User: The target is a 2-iminobutanoate/2-iminopropanoate deaminase from Alphaproteobacteria: MTNIYRNPENSYSLRSVEVPTDSRMLFISGQTATDKDGNTPSDPDIQADIVYKKIIESLDQAGMTKEDLVKTNVYITDPKYTPSVYKAGQKYNPNSKQAGTLVYVKALASPEVFIEIEAIAAKK

The starting antibody Fv is: VH: QITLKESGPTLVKPTQTLTLTCTFSGFSVDTDGVEVSWIRQPPGKALEWLALIYYDDYKRNNPSLKSRLTVTKDTSKNQVVLTMTNMDPVDTATYYCARTVGLSPLDYWGQGTLVTVSS VL: DIQMTQSPSSLSTSVGDRVTITCRASQGIFNIVAWYQQKPGKAPKLLIYEASNLQSGVASRFSGSGSGTDFTFTISSLQPEDVATYFCQQYMDTHMTFGQGTKLEIK

Folding the sequences together gives this model.
Amino acid sequence: MTNIYRNPENSYSLRSVEVPTDSRMLFISGQTATDKDGNTPSDPDIQADIVYKKIIESLDQAGMTKEDLVKTNVYITDPKYTPSVYKAGQKYNPNSKQAGTLVYVKALASPEVFIEIEAIAAKK
Amino acid sequence: QITLKESGPTLVKPTQTLTLTCTFSGFSVDTDGVEVSWIRQPPGKALEWLALIYYDDYKRNNPSLKSRLTVTKDTSKNQVVLTMTNMDPVDTATYYCARTVGLSPLDYWGQGTLVTVSS
Amino acid sequence: DIQMTQSPSSLSTSVGDRVTITCRASQGIFNIVAWYQQKPGKAPKLLIYEASNLQSGVASRFSGSGSGTDFTFTISSLQPEDVATYFCQQYMDTHMTFGQGTKLEIK
Repeated sequence: MTNIYRNPENSYSLRSVEVPTDSRMLFISGQTATDKDGNTPSDPDIQADIVYKKIIESLDQAGMTKEDLVKTNVYITDPKYTPSVYKAGQKYNPNSKQAGTLVYVKALASPEVFIEIEAIAAKK
Repeated sequence: QITLKESGPTLVKPTQTLTLTCTFSGFSVDTDGVEVSWIRQPPGKALEWLALIYYDDYKRNNPSLKSRLTVTKDTSKNQVVLTMTNMDPVDTATYYCARTVGLSPLDYWGQGTLVTVSS
Repeated sequence: DIQMTQSPSSLSTSVGDRVTITCRASQGIFNIVAWYQQKPGKAPKLLIYEASNLQSGVASRFSGSGSGTDFTFTISSLQPEDVATYFCQQYMDTHMTFGQGTKLEIK
């Protein structure tokens, strides 16, 4: 039994994704573009690209792919960063099949961080 | 009532620098989420985006025009200024300023100003 | 950058006819497309956003559809005041780009 994908909500998300009880679940902590040295690129396009790459890496480590994503939560500090997120989303997940949330927040962990994405994946 | 109005020279010579000003009424250029774009339209041709500036001075220029473009904002006059260097006859166009708020298309446009580049 | 290819480049039809204009993006842009009307000597007017949403104050005979790369703009019953140039725009990228336009005339 596999995930049940229901009702397109818009071009980039579904209304719901139902996960069977015997699936293994992967919870991916919020990812930002900050590197191991504490540096964060100032270009929001580069930030979004790095964030998606980190999510893909986390999926790969678990033996999963972008097709196993069931939920993403996108946090950005200003609406002007939305195009960066959509452009990266089209590049890394063009056939989006997950439930999704995008919200504007007052701040993330540091002022240099514009974009943070957390995700949930599920696979049998 | 929201209005935008472009002002500046209508004729420039090749190699000169064009300076255009967009003056706003009915909203402040510092209003949260406001973005102002400059867009041009050569006679009979498609619109081309030139540059934008956000309420907080975040800026982007069309990379195909390289460093020819500078956009600045003067909050005290409620104005945005476009500077375009090294003008050429191919830059002859109607120049518009336009605004948006949030992730939206351009909801208010100025009337446009025709700039002719000729010797 | 994302190219928007629009067709036809011109169209001549009669009052009351259904008008269809198409726009193709060079890559996927979800539904992040707008349609504008531009009358001679005037600035563009926004008609449709998010591919299918009618801007406030715009007549219901105008509509849009599509997602991904292929988008359609429709006038259900052409009126004399609809003579104009129509064009699409993507705004998924900060580098917004526009279709070349469709000049609509009444025969």

What does the site look like?

Model: It centres on a helical stretch of the target from Pro79 to Gln90, which mixes the rings of Pro79, Pro83 and Tyr86 with the charges of Lys80 and Lys87. Neighbouring loops supply Asn10, Ser11, Tyr12, Asp78 and Pro94. Numbering runs sequentially along each chain and follows no antibody scheme. All structures and effects on binding here are computed, not measured.

User: What does heavy-chain Asp32→Tyr do?

Model: It is predicted to be very helpful, and this variant becomes the reference, the design that substitutions are made in and compared with. The starting antibody has no reliable placement on the target, whereas now Tyr32, in CDR-H1, rests against target Pro79. An aromatic face probably suits the nonpolar proline ring better than a carboxylate does.

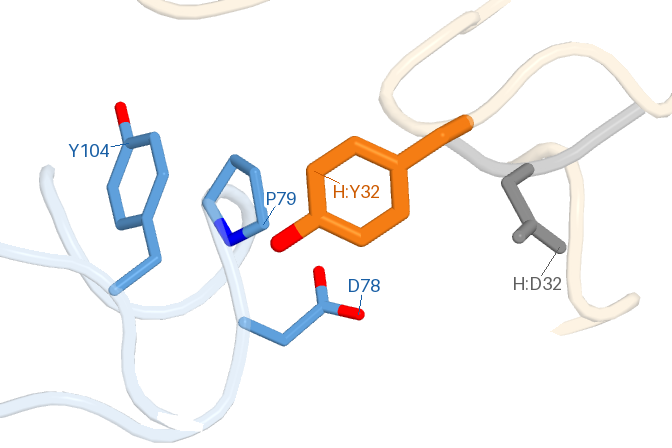
Heavy-chain Asp32→Tyr near target Asp78, Pro79 and Tyr104, with the old side chain gray, the new one orange and target residues blue. These views use one predicted model apiece and draw its polar contacts as dashes; the description keeps to bonds found in a majority of the models.

User: What about heavy-chain Tyr32→Leu?

Model: This is predicted to be very harmful, so tyrosine stays. Leucine loses the contact with target Pro79 and finds no lasting replacement, which suggests that being hydrophobic is not enough here.

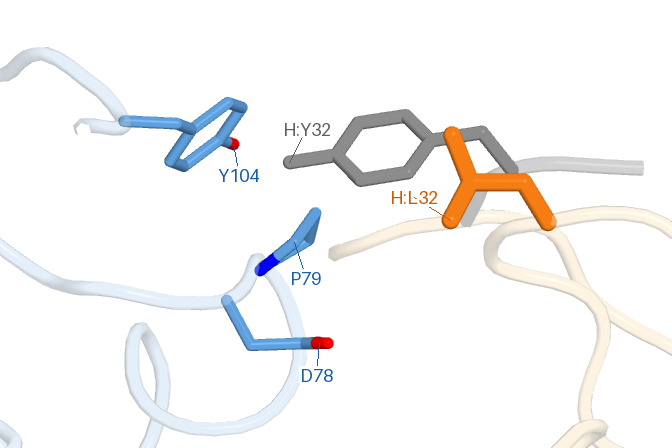
Heavy-chain Tyr32→Leu near target Asp78, Pro79 and Tyr104.

User: How does light-chain Gly28→Leu fare?

Model: The prediction is that it is very harmful. Gly28, in CDR-L1, only grazes target Gln90, yet with leucine the antibody cannot be placed reliably. So faint a contact does not explain the result; the loop may need glycine's small size or backbone freedom.

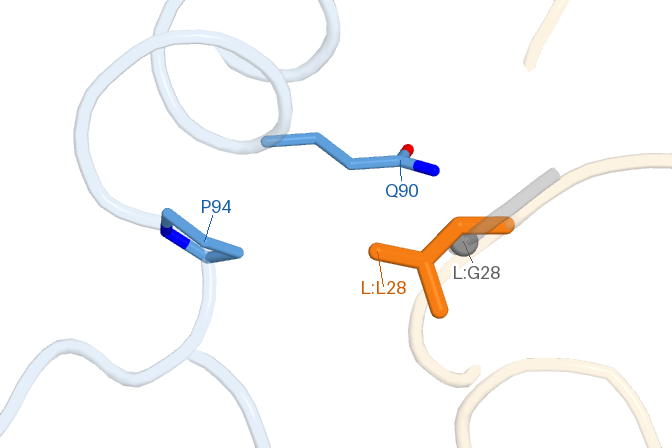
Light-chain Gly28→Leu beside target Gln90 and Pro94.

User: And light-chain Met92→Ser?

Model: That substitution is predicted to be strongly harmful. Met92, in CDR-L3, lies against target Tyr86, Lys87 and Gln90, while the serine variant has no dependable binding geometry. A short polar side chain presumably cannot cover the same stretch of helix.

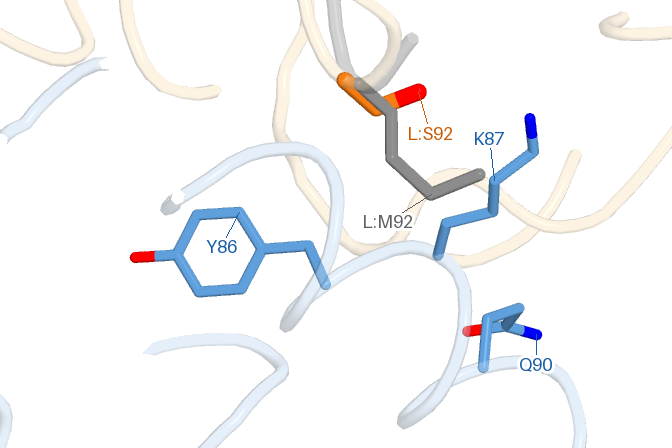
Light-chain Met92→Ser with target Tyr86, Lys87 and Gln90.

User: Suppose light-chain Ile29→Thr and Met92→Phe come together?

Model: Together they are predicted to be very harmful. In the reference, Ile29 brushes target Gln90 and Met92 covers the helix; after the change, the antibody's position is uncertain. A rigid ring may fit less well than flexible methionine, or threonine may unsettle CDR-L1, but this step cannot separate the two.

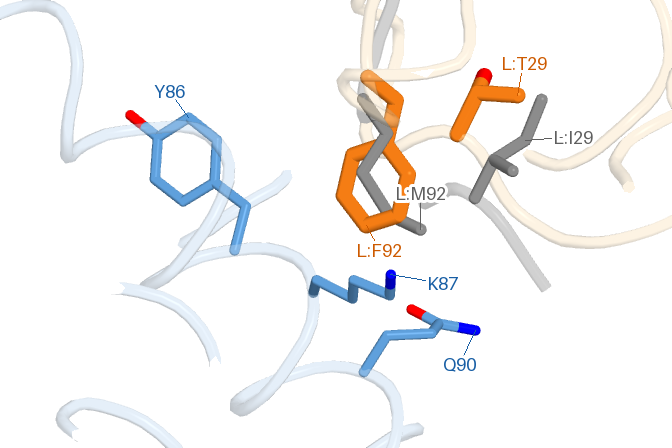
Light-chain Met92→Phe and Ile29→Thr with target Tyr86, Lys87 and Gln90.

User: What of heavy-chain Tyr32→Ile with light-chain Met92→Tyr?

Model: A very harmful effect is predicted. The pair replaces both the ring on target Pro79 and the methionine on target Tyr86, Lys87 and Gln90, and no convincing complex emerges. Either change of shape could be responsible.

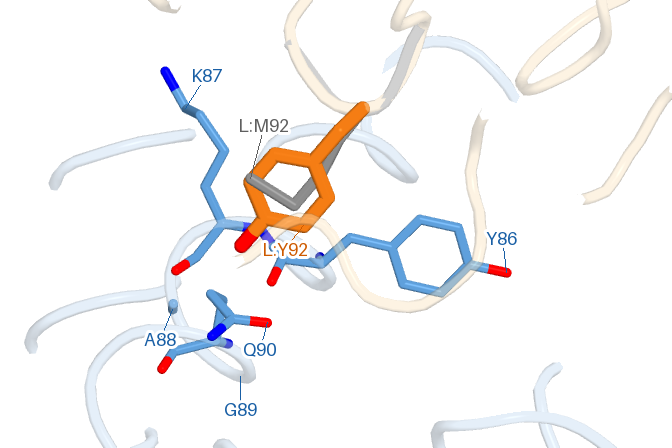
Light-chain Met92→Tyr, overlaid on the reference pose, with target Tyr86 through Gln90.

User: What happens with heavy-chain Tyr32→Leu plus Tyr54→Glu?

Model: This step is predicted to be harmful. In the reference, Tyr32 meets target Pro79, and Tyr54, in CDR-H2, meets target Lys80. The variant docks differently: Leu32 touches target Pro41, Ile46 and Ile50, while Glu54 forms a salt bridge with target Lys91 but sits near the like-charged Asp49. These contacts belong to another arrangement, so they say little about fit at the original site.

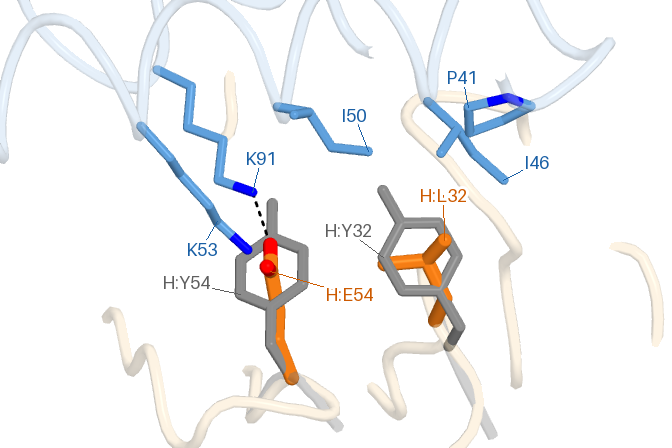
Heavy-chain Tyr32→Leu and Tyr54→Glu, with the reference overlaid on the new pose, near target Pro41, Ile46, Ile50 and Lys91.

User: And heavy-chain Asp30→Ser with Leu103→Phe?

Model: The pair is predicted to be helpful, and both substitutions enter the reference. Leu103, in CDR-H3, reaches only target Thr82, whereas phenylalanine also covers Pro83 and Tyr86. Heavy-chain position 30 has no persistent target contact before or after. The ring's broader packing is the likelier explanation, though serine may contribute indirectly.

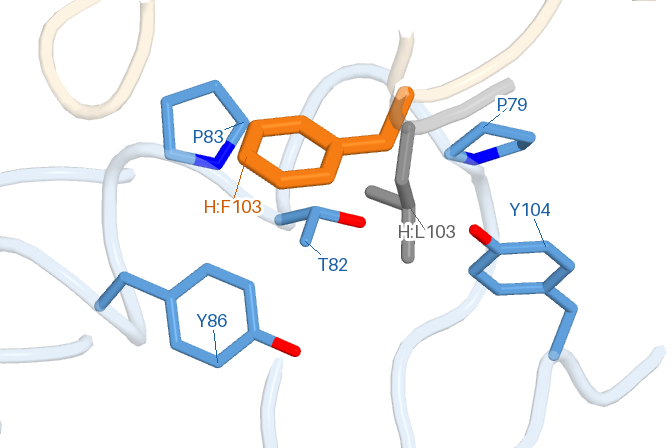
Heavy-chain Leu103→Phe among target Pro79, Thr82, Pro83, Tyr86 and Tyr104.

User: How about heavy-chain Tyr32→Phe with Asp56→Gly?

Model: They are predicted to be very harmful. Tyr32 lies on target Pro79, and Asp56, in CDR-H2, forms a salt bridge with target Lys80 despite the nearby negative charge of target Asp78. The variant has no trustworthy placement. Losing the salt bridge, loosening the loop with glycine or removing the tyrosine hydroxyl could each matter.

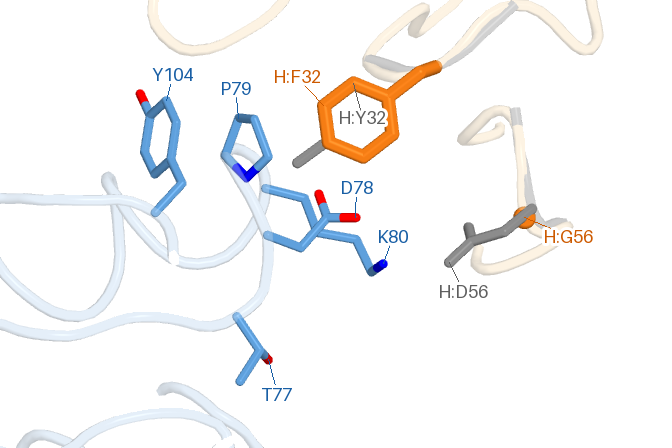
Heavy-chain Tyr32→Phe and Asp56→Gly, overlaid on the reference pose, near target Asp78, Pro79 and Lys80.

User: What does light-chain Ile29→Glu do?

Model: Glutamate here is predicted to be highly harmful. It trades a glancing contact with target Gln90 for packing against Pro94. Elsewhere, light-chain Phe30 loses target Tyr86 and Gly89, and heavy-chain Tyr54 loses a hydrogen bond to the backbone of target Lys80. Isoleucine may therefore serve mainly to support its loop, a role poorly suited to a charged group.

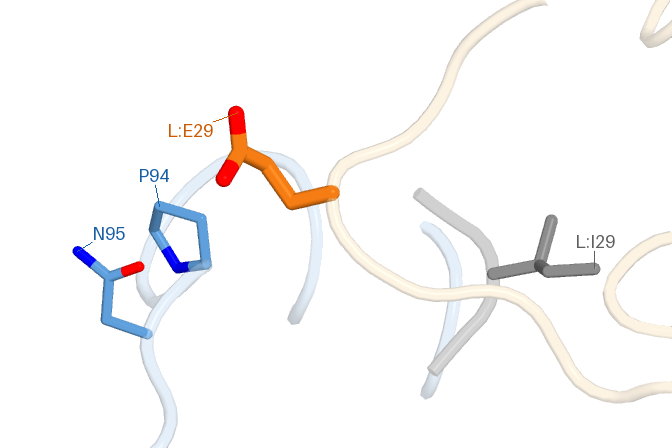
Light-chain Ile29→Glu, with the reference overlaid on the new pose, beside target Pro94 and Asn95.

User: And light-chain Met92→Trp?

Model: It is predicted to be very harmful. Methionine's packing against target Tyr86, Lys87 and Gln90 gives way to a poorly defined complex. Since both small serine and bulky tryptophan fare badly on their own, the position seems to favor a long, slender, flexible side chain.

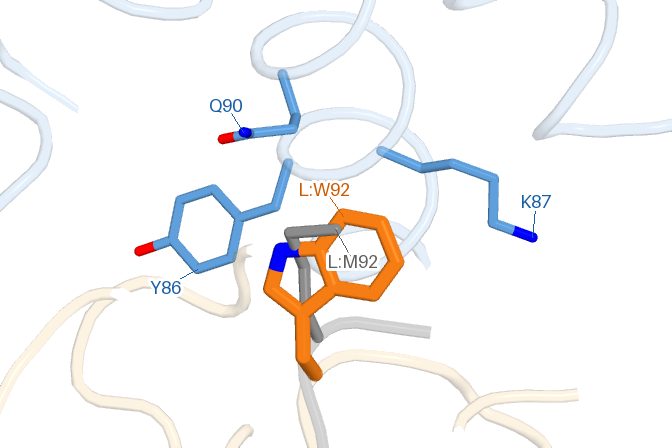
Light-chain Met92→Trp with target Tyr86, Lys87 and Gln90.

User: What follows from heavy-chain Phe103→Ile?

Model: The change is predicted to be harmful. Isoleucine keeps target Thr82 but gives up Pro83 and Tyr86, leaving the same narrow footprint as leucine. This single substitution supports the idea that the ring's reach matters.

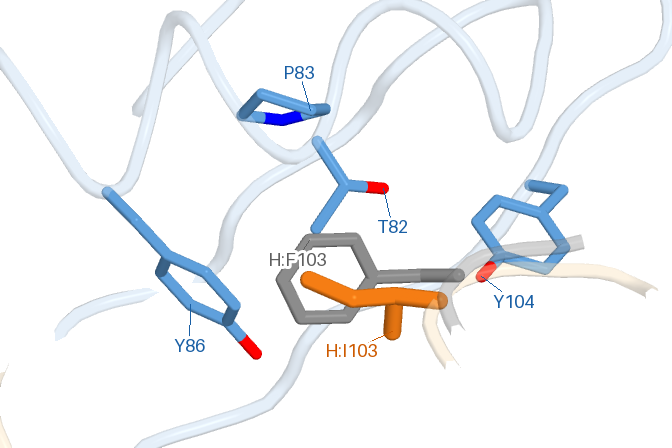
Heavy-chain Phe103→Ile near target Thr82, Pro83, Tyr86 and Tyr104.

User: And heavy-chain Phe103→Tyr?

Model: Tyrosine is predicted to be harmless, leaving things about level, so the reference keeps phenylalanine. Both rings cover target Thr82, Pro83 and Tyr86, and the added hydroxyl appears to make little difference.

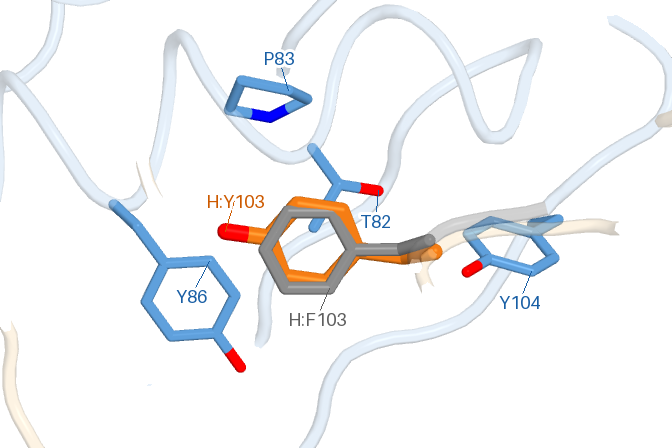
Heavy-chain Phe103→Tyr near target Thr82, Pro83, Tyr86 and Tyr104.

User: How does light-chain Asn31→Tyr fare?

Model: It is predicted to be helpful and joins the reference. Asn31, in CDR-L1, contacts only target Ser11, through packing and a backbone hydrogen bond. Tyrosine keeps that bond, lies against target Asn10, Tyr12 and Tyr86, and hydrogen-bonds to Tyr86. Light-chain Phe30 also gains a backbone hydrogen bond to target Ser11. The larger side chain seems to bridge the target's loop and helix.

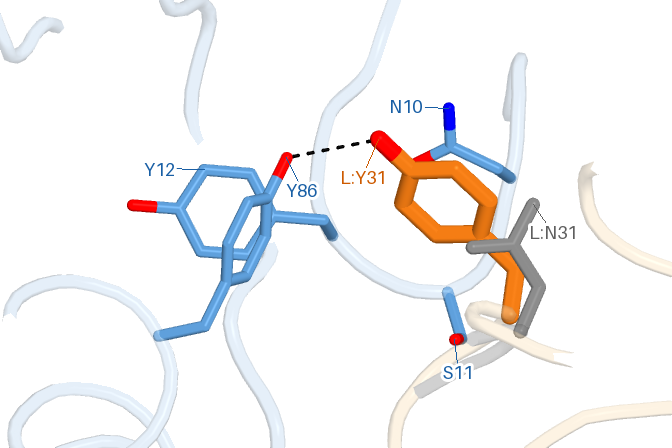
Light-chain Asn31→Tyr among target Asn10, Ser11, Tyr12 and Tyr86.

User: What about heavy-chain Tyr32→Lys with light-chain Tyr31→Asn?

Model: This combination is predicted to be harmful. Lysine loses target Pro79 and has no stable partner, while asparagine retains only the backbone hydrogen bond to target Ser11. Light-chain Phe30 now leans on that serine but no longer hydrogen-bonds to it. Both substitutions remove ring packing, so they may share the cost.

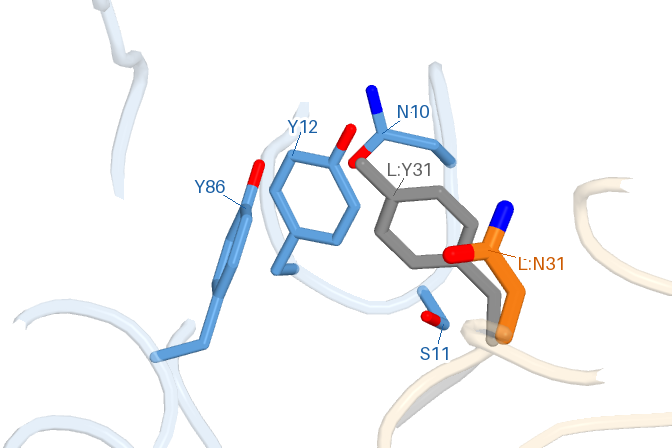
Light-chain Tyr31→Asn among target Asn10, Ser11, Tyr12 and Tyr86.

User: And heavy-chain Tyr54→Phe with light-chain Tyr31→Asn?

Model: The predicted effect is harmful. Phe54 still rests on target Lys80, but Asn31 merely touches target Ser11, without tyrosine's contacts to Asn10, Tyr12 and Tyr86. Light-chain Phe30 also loses its backbone bond to that serine. The contacts point toward the light-chain substitution, although a cost from Phe54 cannot be excluded.

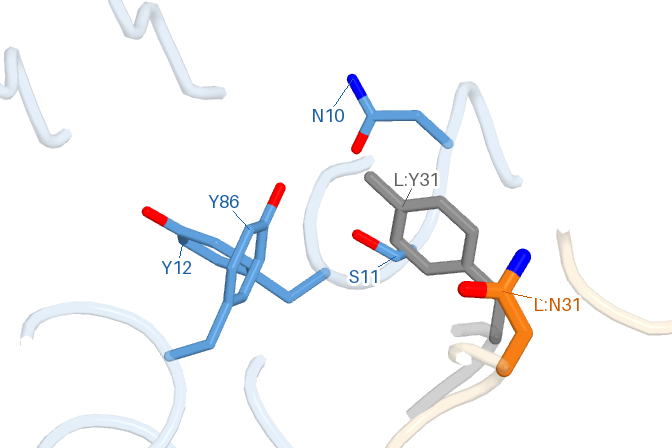
Light-chain Tyr31→Asn beside target Asn10, Ser11, Tyr12 and Tyr86.

User: What do light-chain Phe30→Asn and Tyr31→Phe do?

Model: They are predicted to be very harmful. Phe30 spans target Tyr12, Tyr86, Gly89, Gln90 and Pro94 and makes a backbone bond to Ser11, whereas asparagine only skims Tyr12 and Gln90. Phe31 touches just target Ser11 and lacks the hydroxyl for a side-chain hydrogen bond. A new bond from light-chain Ser52 to target Asn10 apparently cannot offset the combined losses.

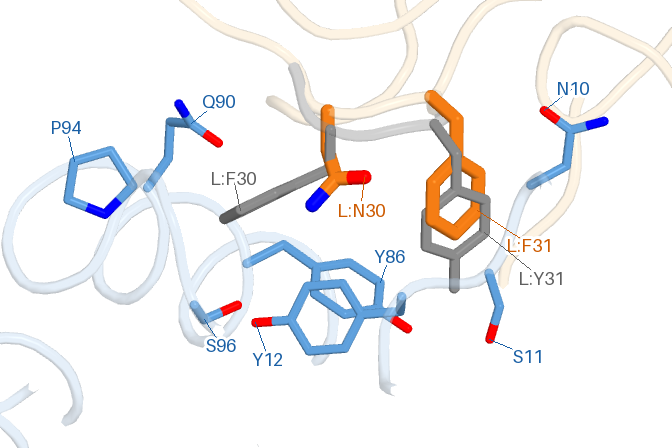
Light-chain Phe30→Asn and Tyr31→Phe with target Asn10, Ser11, Tyr12, Tyr86, Gln90 and Pro94.

User: Which design ranks best overall, and what does this target want?

Model: The best carries heavy-chain Asp30→Ser, Asp32→Tyr and Leu103→Phe with light-chain Asn31→Tyr. It is predicted to be far better than the start, with a confidently modelled interface. Its sequence is: VH: QITLKESGPTLVKPTQTLTLTCTFSGFSVSTYGVEVSWIRQPPGKALEWLALIYYDDYKRNNPSLKSRLTVTKDTSKNQVVLTMTNMDPVDTATYYCARTVGFSPLDYWGQGTLVTVSS VL: DIQMTQSPSSLSTSVGDRVTITCRASQGIFYIVAWYQQKPGKAPKLLIYEASNLQSGVASRFSGSGSGTDFTFTISSLQPEDVATYFCQQYMDTHMTFGQGTKLEIK

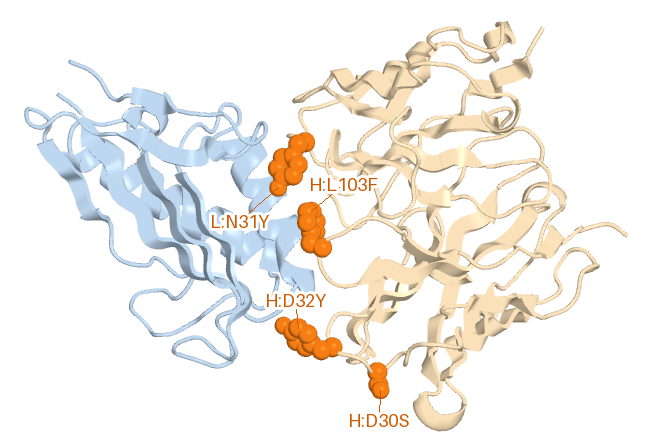
The whole complex, with the target pale blue, the antibody pale orange and side chains that differ from the start as orange spheres.

The predictions favor aromatic side chains spread along the target's helix and adjoining loops. On the heavy chain, that means tyrosine at 32 against target Pro79, and phenylalanine or tyrosine at 103 across target Thr82, Pro83 and Tyr86. Light-chain Phe30, Tyr31, Ile32 and Met92 also gather around target Tyr86, with the two rings reaching the loop around target Ser11.

Polar and charged contacts flank this core. Heavy-chain Tyr54 and Tyr58 lie against target Lys80, heavy-chain Tyr55 hydrogen-bonds to target Asp78, and heavy-chain Asp56 and light-chain Asp93 form salt bridges with target Lys80 and Lys87, respectively. No step isolates their individual worth.

The predictions argue against aliphatic replacements for the rings at heavy-chain 32 and 103, and against a small polar or bulky aromatic residue in place of light-chain Met92. They also favor keeping light-chain Gly28 small and Ile29 nonpolar, even though both hardly touch the target.